# Single and paired changes in a nanobody against an Actinomycetes carrier domain

The target is a carrier domain-containing protein from Actinomycetes; the sequence used may be one domain of it.

Target sequence: MHEITVTEVGEFLRGLAERLDLDLDGVEITAASLLEEDLEMDSLNLMDFLVMLERKYQVKITDENLREVDTVADVVTLLNELTRASTVAN

Starting nanobody, numbered sequentially from its first residue, as is the target: QVQLVESGGGLVQAGGSLRLSCAASGIISRIKVVGWYRQAPGKERELVAGISARRSYTYYADSVKGRFTISRDNAKNTVYLQMNSLKPEDTAVYYCAAEEGGFFSYQYWGQGTQVTVSS

A model of the two together, with the target as the first chain:
Amino acid sequence: MHEITVTEVGEFLRGLAERLDLDLDGVEITAASLLEEDLEMDSLNLMDFLVMLERKYQVKITDENLREVDTVADVVTLLNELTRASTVAN
Amino acid sequence: QVQLVESGGGLVQAGGSLRLSCAASGIISRIKVVGWYRQAPGKERELVAGISARRSYTYYADSVKGRFTISRDNAKNTVYLQMNSLKPEDTAVYYCAAEEGGFFSYQYWGQGTQVTVSS
Repeated sequence: MHEITVTEVGEFLRGLAERLDLDLDGVEITAASLLEEDLEMDSLNLMDFLVMLERKYQVKITDENLREVDTVADVVTLLNELTRASTVAN
Repeated sequence: QVQLVESGGGLVQAGGSLRLSCAASGIISRIKVVGWYRQAPGKERELVAGISARRSYTYYADSVKGRFTISRDNAKNTVYLQMNSLKPEDTAVYYCAAEEGGFFSYQYWGQGTQVTVSS
């Protein structure tokens, strides 16, 4: 089990930028980066990104989780919480 | 400040097609996303498709990919949902929703239009 990092998630997002129609050239992705304001995401490409994260980390992201996600750090924190919670599959 | 009016619902046989329209009026310059949601009896409302107001980005739920197409006509301030190869499980009330900001915080909703797909 590995601690998921901002760097790891940021590199994953940068690799998906074209598919998500994001212009991240010259944009620094940090823990404090705001998904909407700094990375210019909207509900549509965020939804796709979250689905890709669910597949990558084998977790389920619920509607309740989404209400608390504003920054890259929030995504990383959520992923770490969910991966620990999902170690027992049923 | 934004009004959304859906039209185009109805009864159709399985395998058929319908085209839903969502006409927007009012102060629409701040809208970032228009989405189509649907809600079947006894089920939670789900996002079916969405289109960005300012870029060429579209979203489709897995259950409708390849069958539904979302598009917009900016001259008419109207978003369309072309629904092909309809199945009974597509039966629901379809709602148009618009988002000005935030995530999944759609501020404006239409009244809904019924789509019924018979077998």

Every structure here is a computed model and every outcome a predicted one; no experiment stands behind either.

## 1. G50M and Y57V

Changing G50 and Y57 together, both in CDR2, is predicted to make the nanobody bind worse than the starting design, which stays the parent. In the parent, Y57 packs on target residues L20, D21, L44, N45 and D48 and hydrogen-bonds to D48. V57 keeps only the packing on L44. M50 now packs on L44 too, where G50 scarcely reached it. A likely reason is that small, nonpolar valine cannot replace tyrosine's broad ring and hydroxyl, though the pair does not show how much of the loss belongs to G50M.

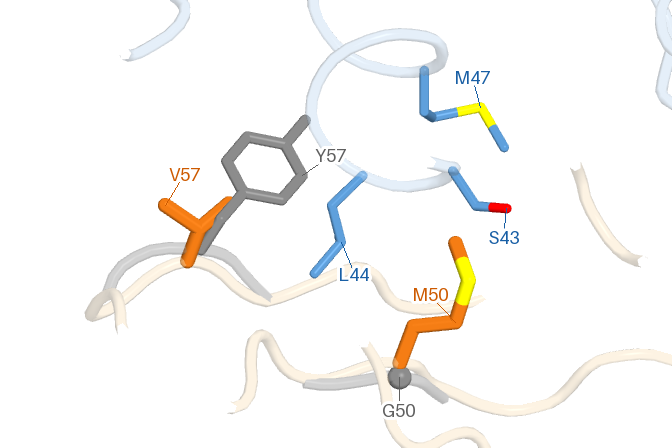
G50M and Y57V, with the old side chains in gray, the new ones in orange and target residues S43, L44 and M47 in blue. Here and below, any dashes link polar atoms that lie close in one sampled model; the text counts only contacts that most of the models share.

## 2. R55K

R55K, in CDR2, is predicted to be harmless: the modelled interface is about as good as before, and the parent is unchanged. The parent's R55 forms a salt bridge with target D42, packs on D21 and hydrogen-bonds to the backbone of D21 and E40. K55 keeps only the bond to the backbone of E40. Meanwhile the binder's S52 picks up a hydrogen bond to D42. Lysine preserves the positive charge beside an acidic stretch of the target, which may be why so many lost contacts cost so little.

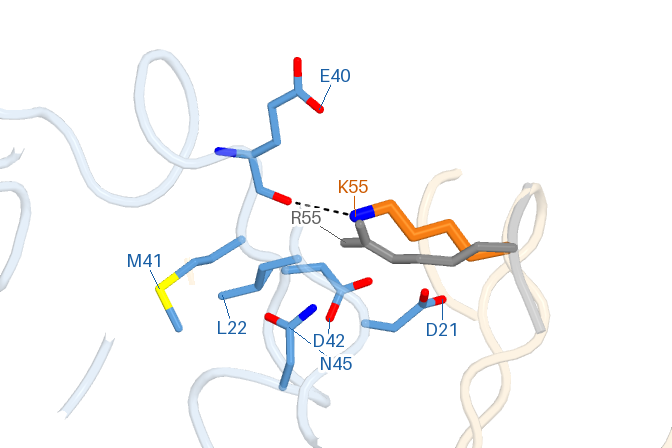
R55K beside target residues D21, L22, E40, M41, D42 and N45.

## 3. Y59R

With Y59R, another CDR2 change, the modelled interface improves, and the design becomes the new parent. Y59 packs on target residues L44, M47 and D48. R59 retains all three contacts and adds a salt bridge with D48. Elsewhere, the binder's framework residue E44 no longer sits close to the target's like-charged D63. The simplest inference is that a long, positively charged side chain can serve both the nonpolar residues and the acid here, where tyrosine serves mainly the former.

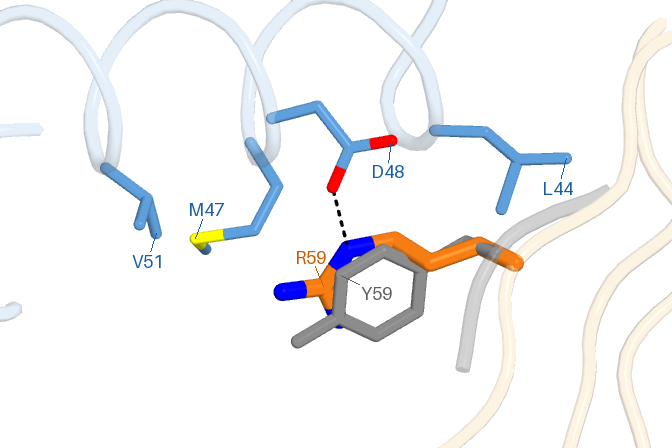
Y59R beside target residues L44, M47, D48 and V51.

## 4. R59Y and F103Y

This design returns position 59 to tyrosine and changes F103, in CDR3, to tyrosine as well. The modelled interface deteriorates sharply, so R59 and F103 stay in the parent. There, F103 packs on target residues L35, E36, M41, D42 and L46, while R59 holds its salt bridge with D48. The new design has no reliable modelled placement on the target, so its contacts cannot explain the result. Since the starting design already carried Y59, F103Y falls under suspicion; its added hydroxyl may sit poorly among L35, M41 and L46. The pair cannot prove it.

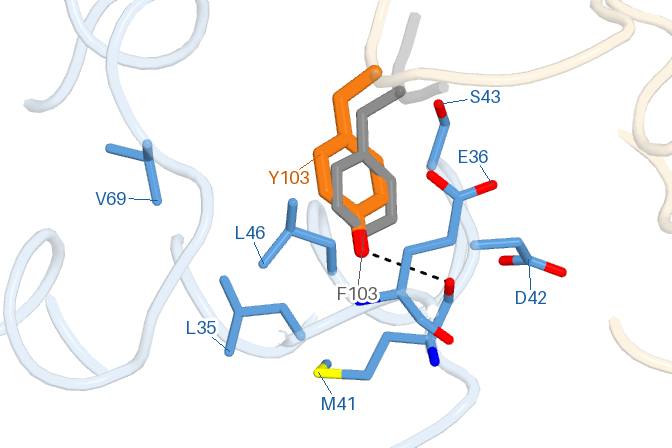
F103Y beside target residues L35, E36, M41, D42, S43, L46 and V69.

## 5. G50W

G50W, made alone in CDR2, is predicted to be strongly harmful, and the parent keeps its glycine. G50 makes only a marginal contact with target L44, so little direct contact is at stake. What changes is size: the smallest residue gives way to the largest. The model finds no dependable placement for the new design, and the contacts therefore say nothing about the cause. Crowding against the target is a reasonable inference, but no more than that.

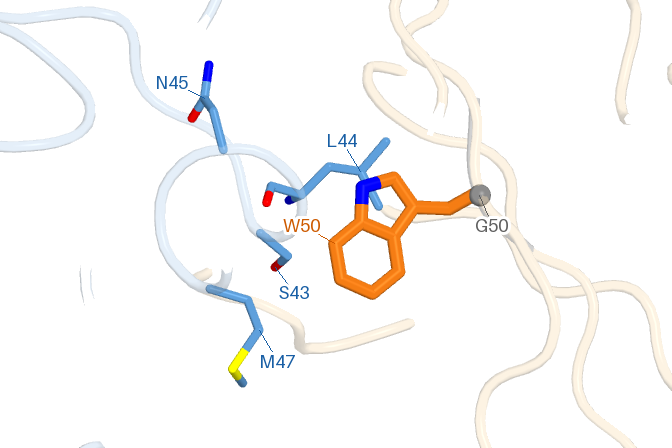
G50W, laid onto the earlier design's pose, beside target residues S43, L44, N45 and M47.

## 6. V33K and Y57R

Two positive charges enter together, V33K in CDR1 and Y57R in CDR2, and the design is predicted to bind far worse. The parent stands. Its V33 packs on target residues D42 and L44, and its Y57 covers L20, D21, L44, N45 and D48 while hydrogen-bonding to D48. No trustworthy arrangement emerges for the changed binder, so the fate of these contacts is unknown. Acids lie near both positions, yet so does L44. Perhaps the charged side chains give up too much nonpolar contact there; which change does more damage is unresolved.

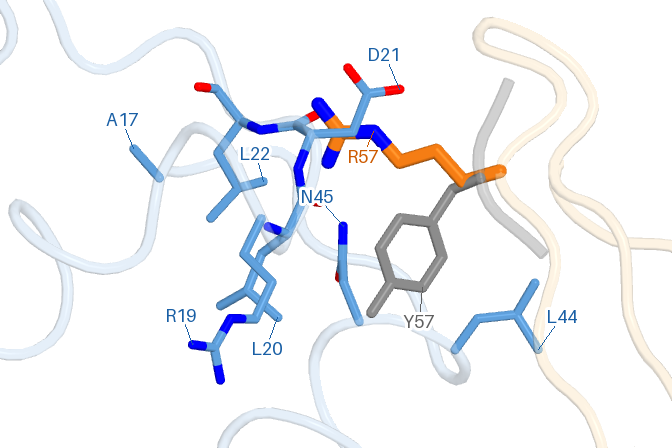
Y57R, laid onto the earlier design's pose, beside target residues A17, R19, L20, D21, L22, L44 and N45.

## 7. F103L

F103L, in CDR3, is predicted to be harmless, with neither a gain nor a loss worth carrying forward; F103 remains in the parent. The phenylalanine packs on target residues L35, E36, M41, D42 and L46. The smaller leucine still packs on E36, D42 and L46 but gives up L35 and M41. Nearby, the binder's K32 now packs on E36 and its F104 on L50. Leucine keeps the side chain nonpolar, which probably matters more here than keeping the aromatic ring.

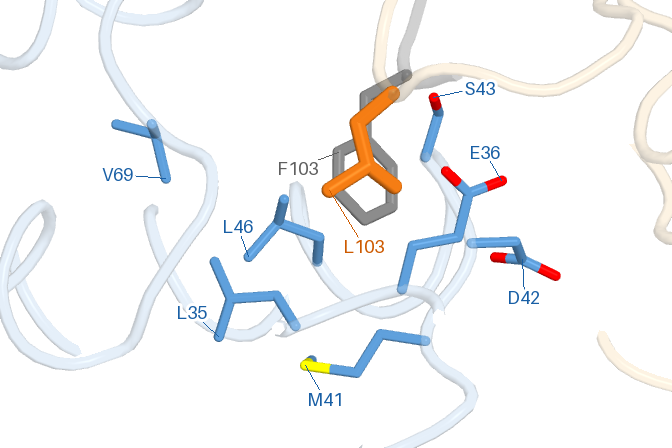
F103L beside target residues L35, E36, M41, D42, S43, L46 and V69.

## 8. R59Y and E99Q

Position 59 again becomes tyrosine, this time with E99Q in CDR3, and the modelled interface deteriorates severely. The parent keeps R59 and E99. Y59 still packs on target residues L44 and M47, but the salt bridge and packing with D48 are gone. E99 hydrogen-bonds to S43 and to its backbone; Q99 retains only the first of these. The binder's F104 also loses its backbone hydrogen bond to S43 and its packing on S43 and M47, although K32 gains packing on E36 and F103 on S43. Losing two charged side chains at once may weaken the polar contacts, but the blame cannot be divided between them.

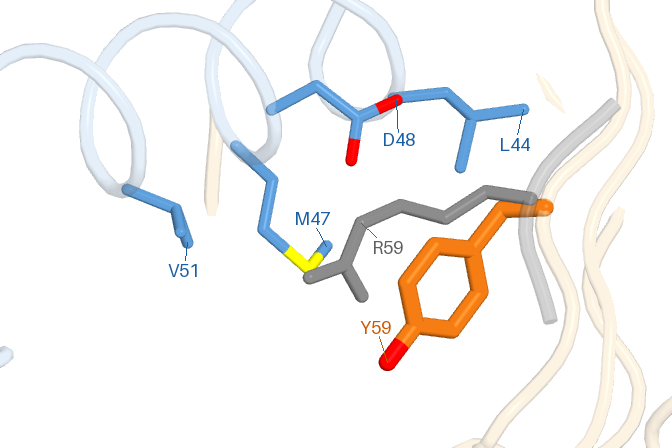
R59Y beside target residues L44, M47, D48 and V51.

## 9. S52N and S56G

S52N and S56G, both in CDR2, together are predicted to be helpful, and this design becomes the parent. S52 made only slight contact with target residues D42 and L44, whereas N52 hydrogen-bonds to D42. S56 grazed D21; G56 has no lasting contact with the target. The binder's R54 gains a hydrogen bond to the backbone of D21, while R55 loses one to the backbone of E40. Asparagine's longer polar side chain offers a plausible reason for the new bond to D42, but the improvement belongs to the pair.

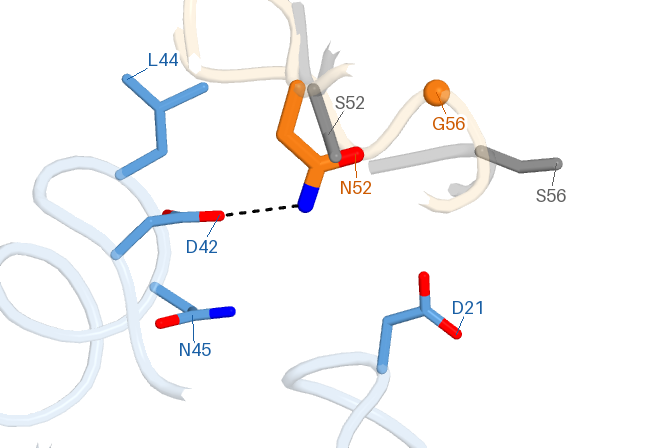
S52N and S56G beside target residues D21, D42, L44 and N45.

## 10. R59Y and F103L

Here R59Y comes with F103L in the new parent, and the pair is predicted to be harmless. Neither change is kept. Y59 still packs on target residues L44, M47 and D48 but lacks the salt bridge with D48. L103 packs on L35, E36, D42 and L46, missing only M41. Some contacts vanish: R54 no longer hydrogen-bonds to the backbone of D21, and Y57 no longer packs on D48. The binder's E44 again lies close to like-charged D63. In exchange, binder L47 packs on target M47, and binder D62 forms a salt bridge with target R55. That new pairing of opposite charges may offset the one lost at position 59.

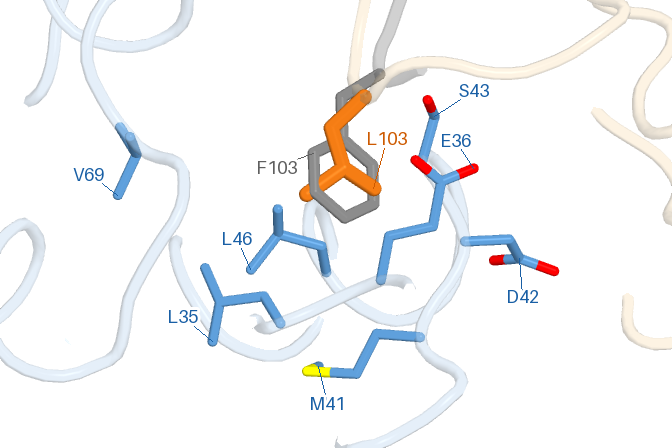
F103L beside target residues L35, E36, M41, D42, S43, L46 and V69.

## 11. F104H

F104H, in CDR3, is predicted to be harmful, and the parent retains F104. The phenylalanine packs on target residues S43, L46, M47 and L66, and its backbone hydrogen-bonds to S43. H104 instead packs on L66 and R67 and hydrogen-bonds to the backbone of L66. The contacts with S43, L46 and M47 are lost, as is R54's bond to the backbone of D21. Histidine is the more polar ring, so it is probably a poorer match for L46, M47 and L66.

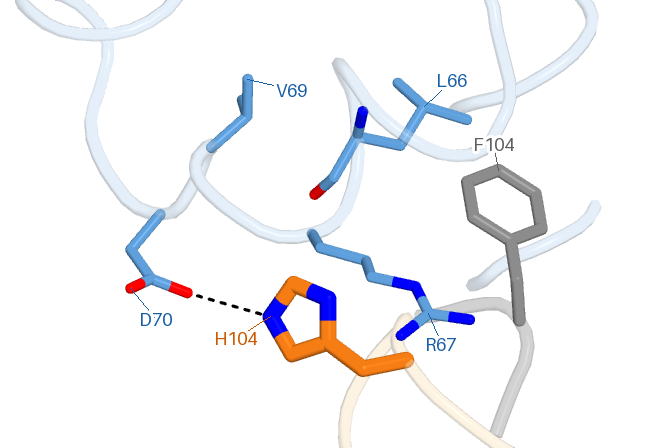
F104H, with the old binder laid onto the new pose, beside target residues L66, R67, V69 and D70.

## 12. F104L

F104L puts a smaller nonpolar side chain at the same CDR3 position, and the modelled interface holds steady. With no gain, F104 stays in the parent. L104 preserves the backbone hydrogen bond to target S43 and the packing on L66. It swaps the contacts with S43, L46 and M47 side chains for packing on D63 and R67. That leucine is tolerated where histidine is not suggests that nonpolar character matters more at this position than an aromatic ring.

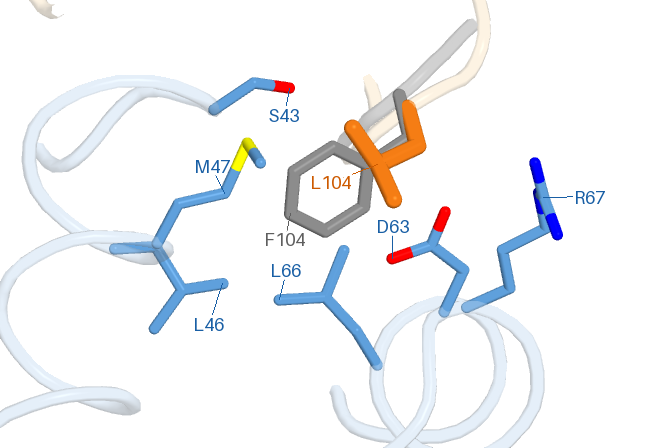
F104L beside target residues S43, L46, M47, D63, L66 and R67.

## 13. Y57M and G102R

Y57M in CDR2 and G102R in CDR3 together are predicted to be severely harmful; the parent is kept. Its Y57 packs on target residues L20, D21, L44, N45 and D48 and hydrogen-bonds to D48, while the backbone of G102 hydrogen-bonds to E36. The changed design settles into no convincing modelled position, leaving the contacts silent on the cause. Arginine is far bulkier than glycine and could crowd the interface despite the acid nearby, but losing the tyrosine may matter just as much.

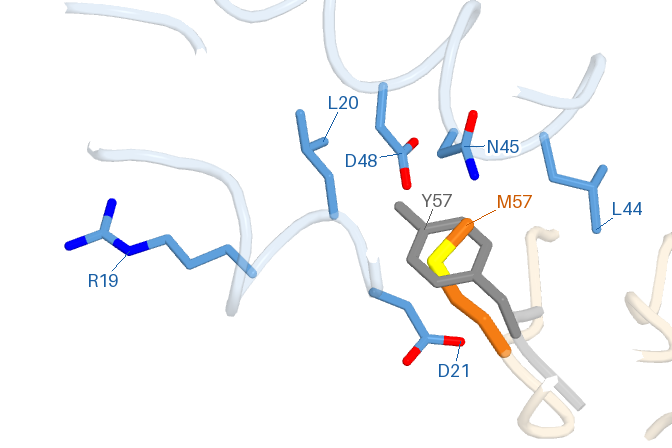
Y57M beside target residues R19, L20, D21, L44, N45 and D48.

## 14. G50I and R54H

With G50I and R54H, both in CDR2, the modelled interface deteriorates badly, and neither change is carried forward. The parent's R54 forms a salt bridge with target D21 and hydrogen-bonds to its backbone; G50 barely meets L44. Because the new design lacks a credible modelled placement, its own contacts are not informative. Histidine is usually less positively charged than arginine, which may weaken the attraction to D21. The branched isoleucine in place of glycine is an equally open explanation.

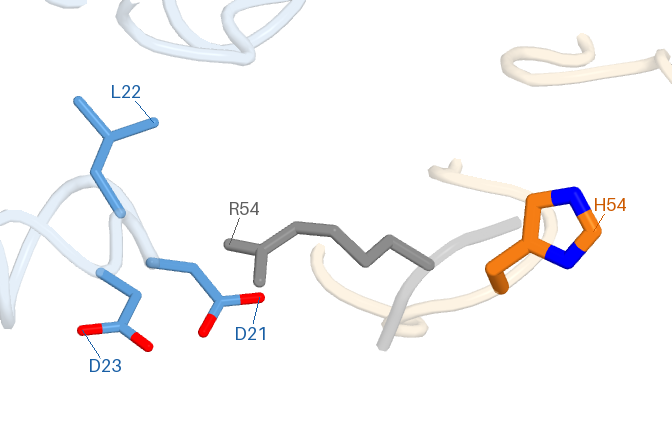
R54H, laid onto the earlier design's pose, beside target residues D21, L22 and D23.

## 15. R55D and F104M

R55D, in CDR2, joins F104M, in CDR3, and the design is predicted to bind far worse than the parent, which remains in place. R55 packs on target D21 and forms a salt bridge with it. D55 instead places a negative charge close to that same acid. M104 keeps its backbone hydrogen bond to S43 and packs on M47 and L66, losing S43 and L46 as packing partners. R54 also loses its bond to the backbone of D21, and Y57 its packing on D48. Repulsion between D55 and D21 is the likelier reason, though F104M was not tested alone.

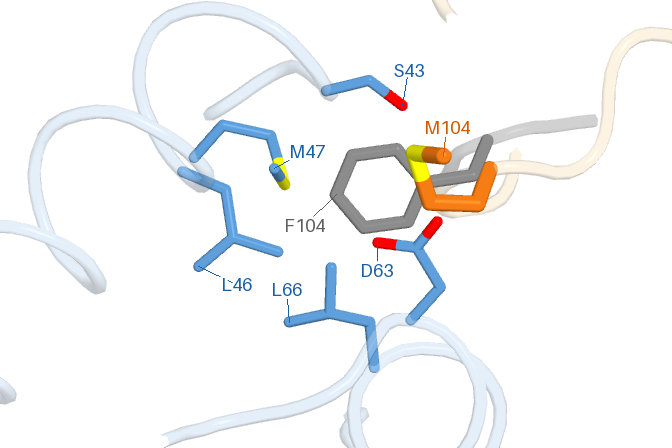
F104M beside target residues S43, L46, M47, D63 and L66.

## 16. N52P and Y57H

N52P and Y57H, both in CDR2, are together predicted to be strongly harmful, so the parent holds. P52 packs on target L44 but loses N52's hydrogen bond to D42. H57 gathers its contacts on D21, with packing, a hydrogen bond and a backbone hydrogen bond, and abandons L20, L44, N45 and D48. R54 and R55 lose contacts with D21, including R55's salt bridge; K32's new hydrogen bond to the backbone of M41 is the one gain elsewhere. Proline's side chain cannot hydrogen-bond as asparagine's does, which may explain part of the loss, but not how much.

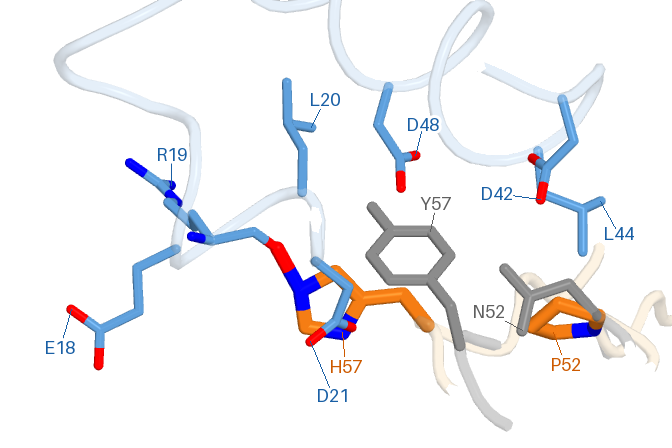
N52P and Y57H beside target residues E18, R19, L20, D21, D42, L44 and D48.

## 17. K32Y

K32Y, the sole change and located in CDR1, is predicted to be highly damaging. K32 stays in the parent, where it forms a salt bridge with target E36. Y32 only just touches E36. R55 gains a hydrogen bond to the backbone of D21 but no longer packs on it, and R54 loses its own bond to that backbone. The probable reason is simple: tyrosine has no positive charge with which to answer the glutamate.

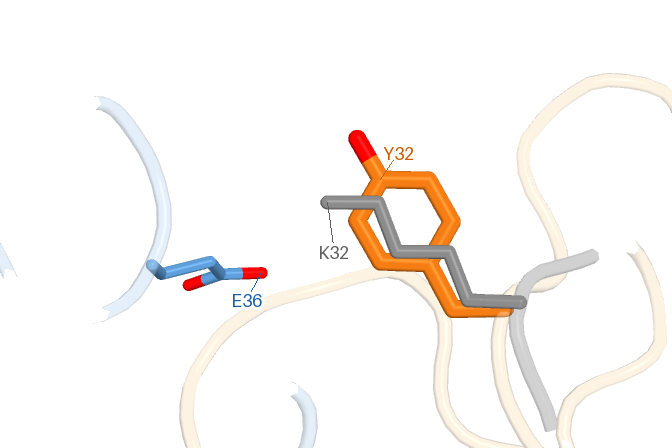
K32Y beside target residue E36.

## 18. Y57H and R59H

Two histidines replace Y57 and R59 in CDR2, and the modelled interface becomes much worse. The parent is retained. H57 hydrogen-bonds to target residues D21, D42 and N45 and packs on D21 and L44, but loses L20 and D48. H59 packs on L44 and M47 and hydrogen-bonds to D48, replacing arginine's salt bridge. Binder L47 gains packing on target M47, while R54 loses its bond to the backbone of D21. The added hydrogen bonds evidently do not rescue the prediction; histidine's smaller ring may cover less of the surface than tyrosine does.

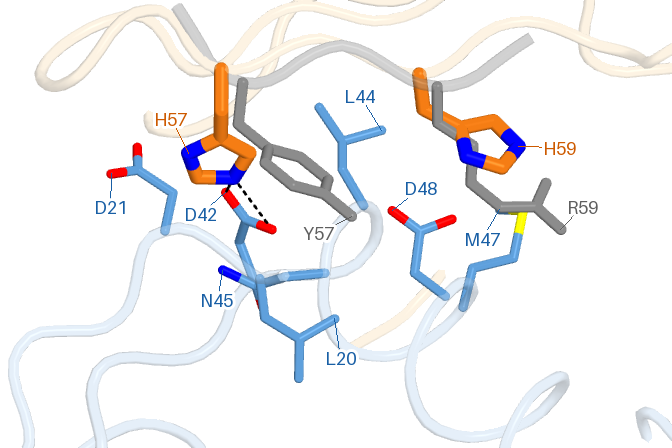
Y57H and R59H beside target residues L20, D21, D42, L44, N45, M47 and D48.

## 19. Y57F and Y106R

Y57F in CDR2 and Y106R in CDR3 together are predicted to be very harmful, and neither enters the parent. F57 still packs on target residues D21, L44 and N45 but loses L20 and D48, including the hydrogen bond to D48. Y106 had only faint contact with S43 and L44, and R106 has no stable contact at all. R59 no longer packs on D48, and F104 loses its backbone bond to S43 and its packing on L46. Phenylalanine lacks the hydroxyl that tyrosine offers, a likely part of the loss, but Y106R may contribute too.

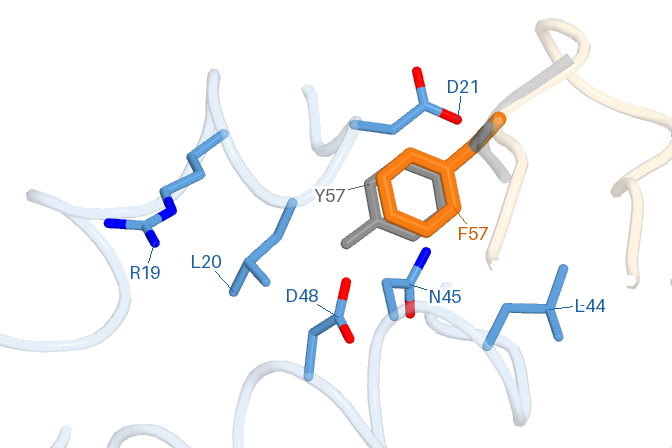
Y57F beside target residues R19, L20, D21, L44, N45 and D48.

## The final design

The best design is the parent from design 9, which carries S52N, S56G and Y59R. It is predicted to bind far better than the starting nanobody, with moderate confidence in its modelled interface.

Final sequence: QVQLVESGGGLVQAGGSLRLSCAASGIISRIKVVGWYRQAPGKERELVAGINARRGYTRYADSVKGRFTISRDNAKNTVYLQMNSLKPEDTAVYYCAAEEGGFFSYQYWGQGTQVTVSS

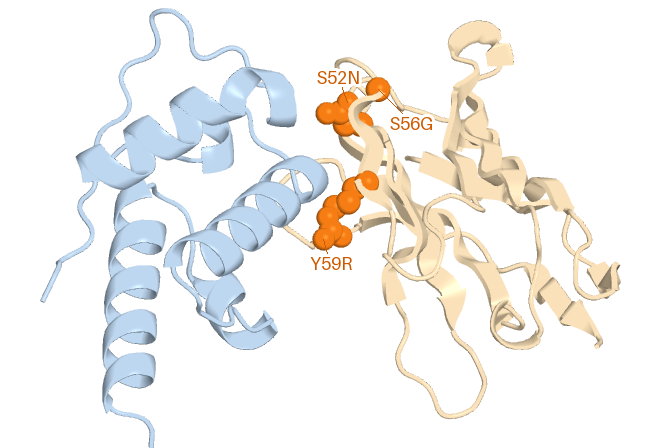
The whole final complex, with the target in pale blue, the binder in pale orange and the side chains that differ from the start as orange spheres.

## What this target wants from a binder

The predictions favor a binder that sets positive charges against the target's acids and nonpolar side chains against its leucines and methionines. K32 gives the clearest charge lesson: it pairs with target E36, and losing it alone is costly. At position 55, lysine is as acceptable as arginine, while aspartate appears in a design that fails badly. R54 also engages D21, though its only replacement came with another change. R59 helps through D48, yet tyrosine there is tolerated in one later combination, so arginine is favored rather than essential.

Y57 is best left as tyrosine, with its ring and hydroxyl both in use. Valine, arginine, methionine, histidine and phenylalanine all accompany losses, but always beside a second change. Positions 103 and 104 call for nonpolar side chains: leucine is tolerated at both, histidine at 104 is harmful, and tyrosine at 103 is suspect.

G50 should stay small. Tryptophan alone is severely harmful, and methionine and isoleucine appear only in losing pairs. N52 is favored for its contact with D42, though its gain is shared with S56G. E99 and G102 are also worth keeping, on weaker evidence, since each was changed only in a pair. Above all, the predictions advise against negative charge near D21, bulk at position 50 and the loss of positive charge opposite E36.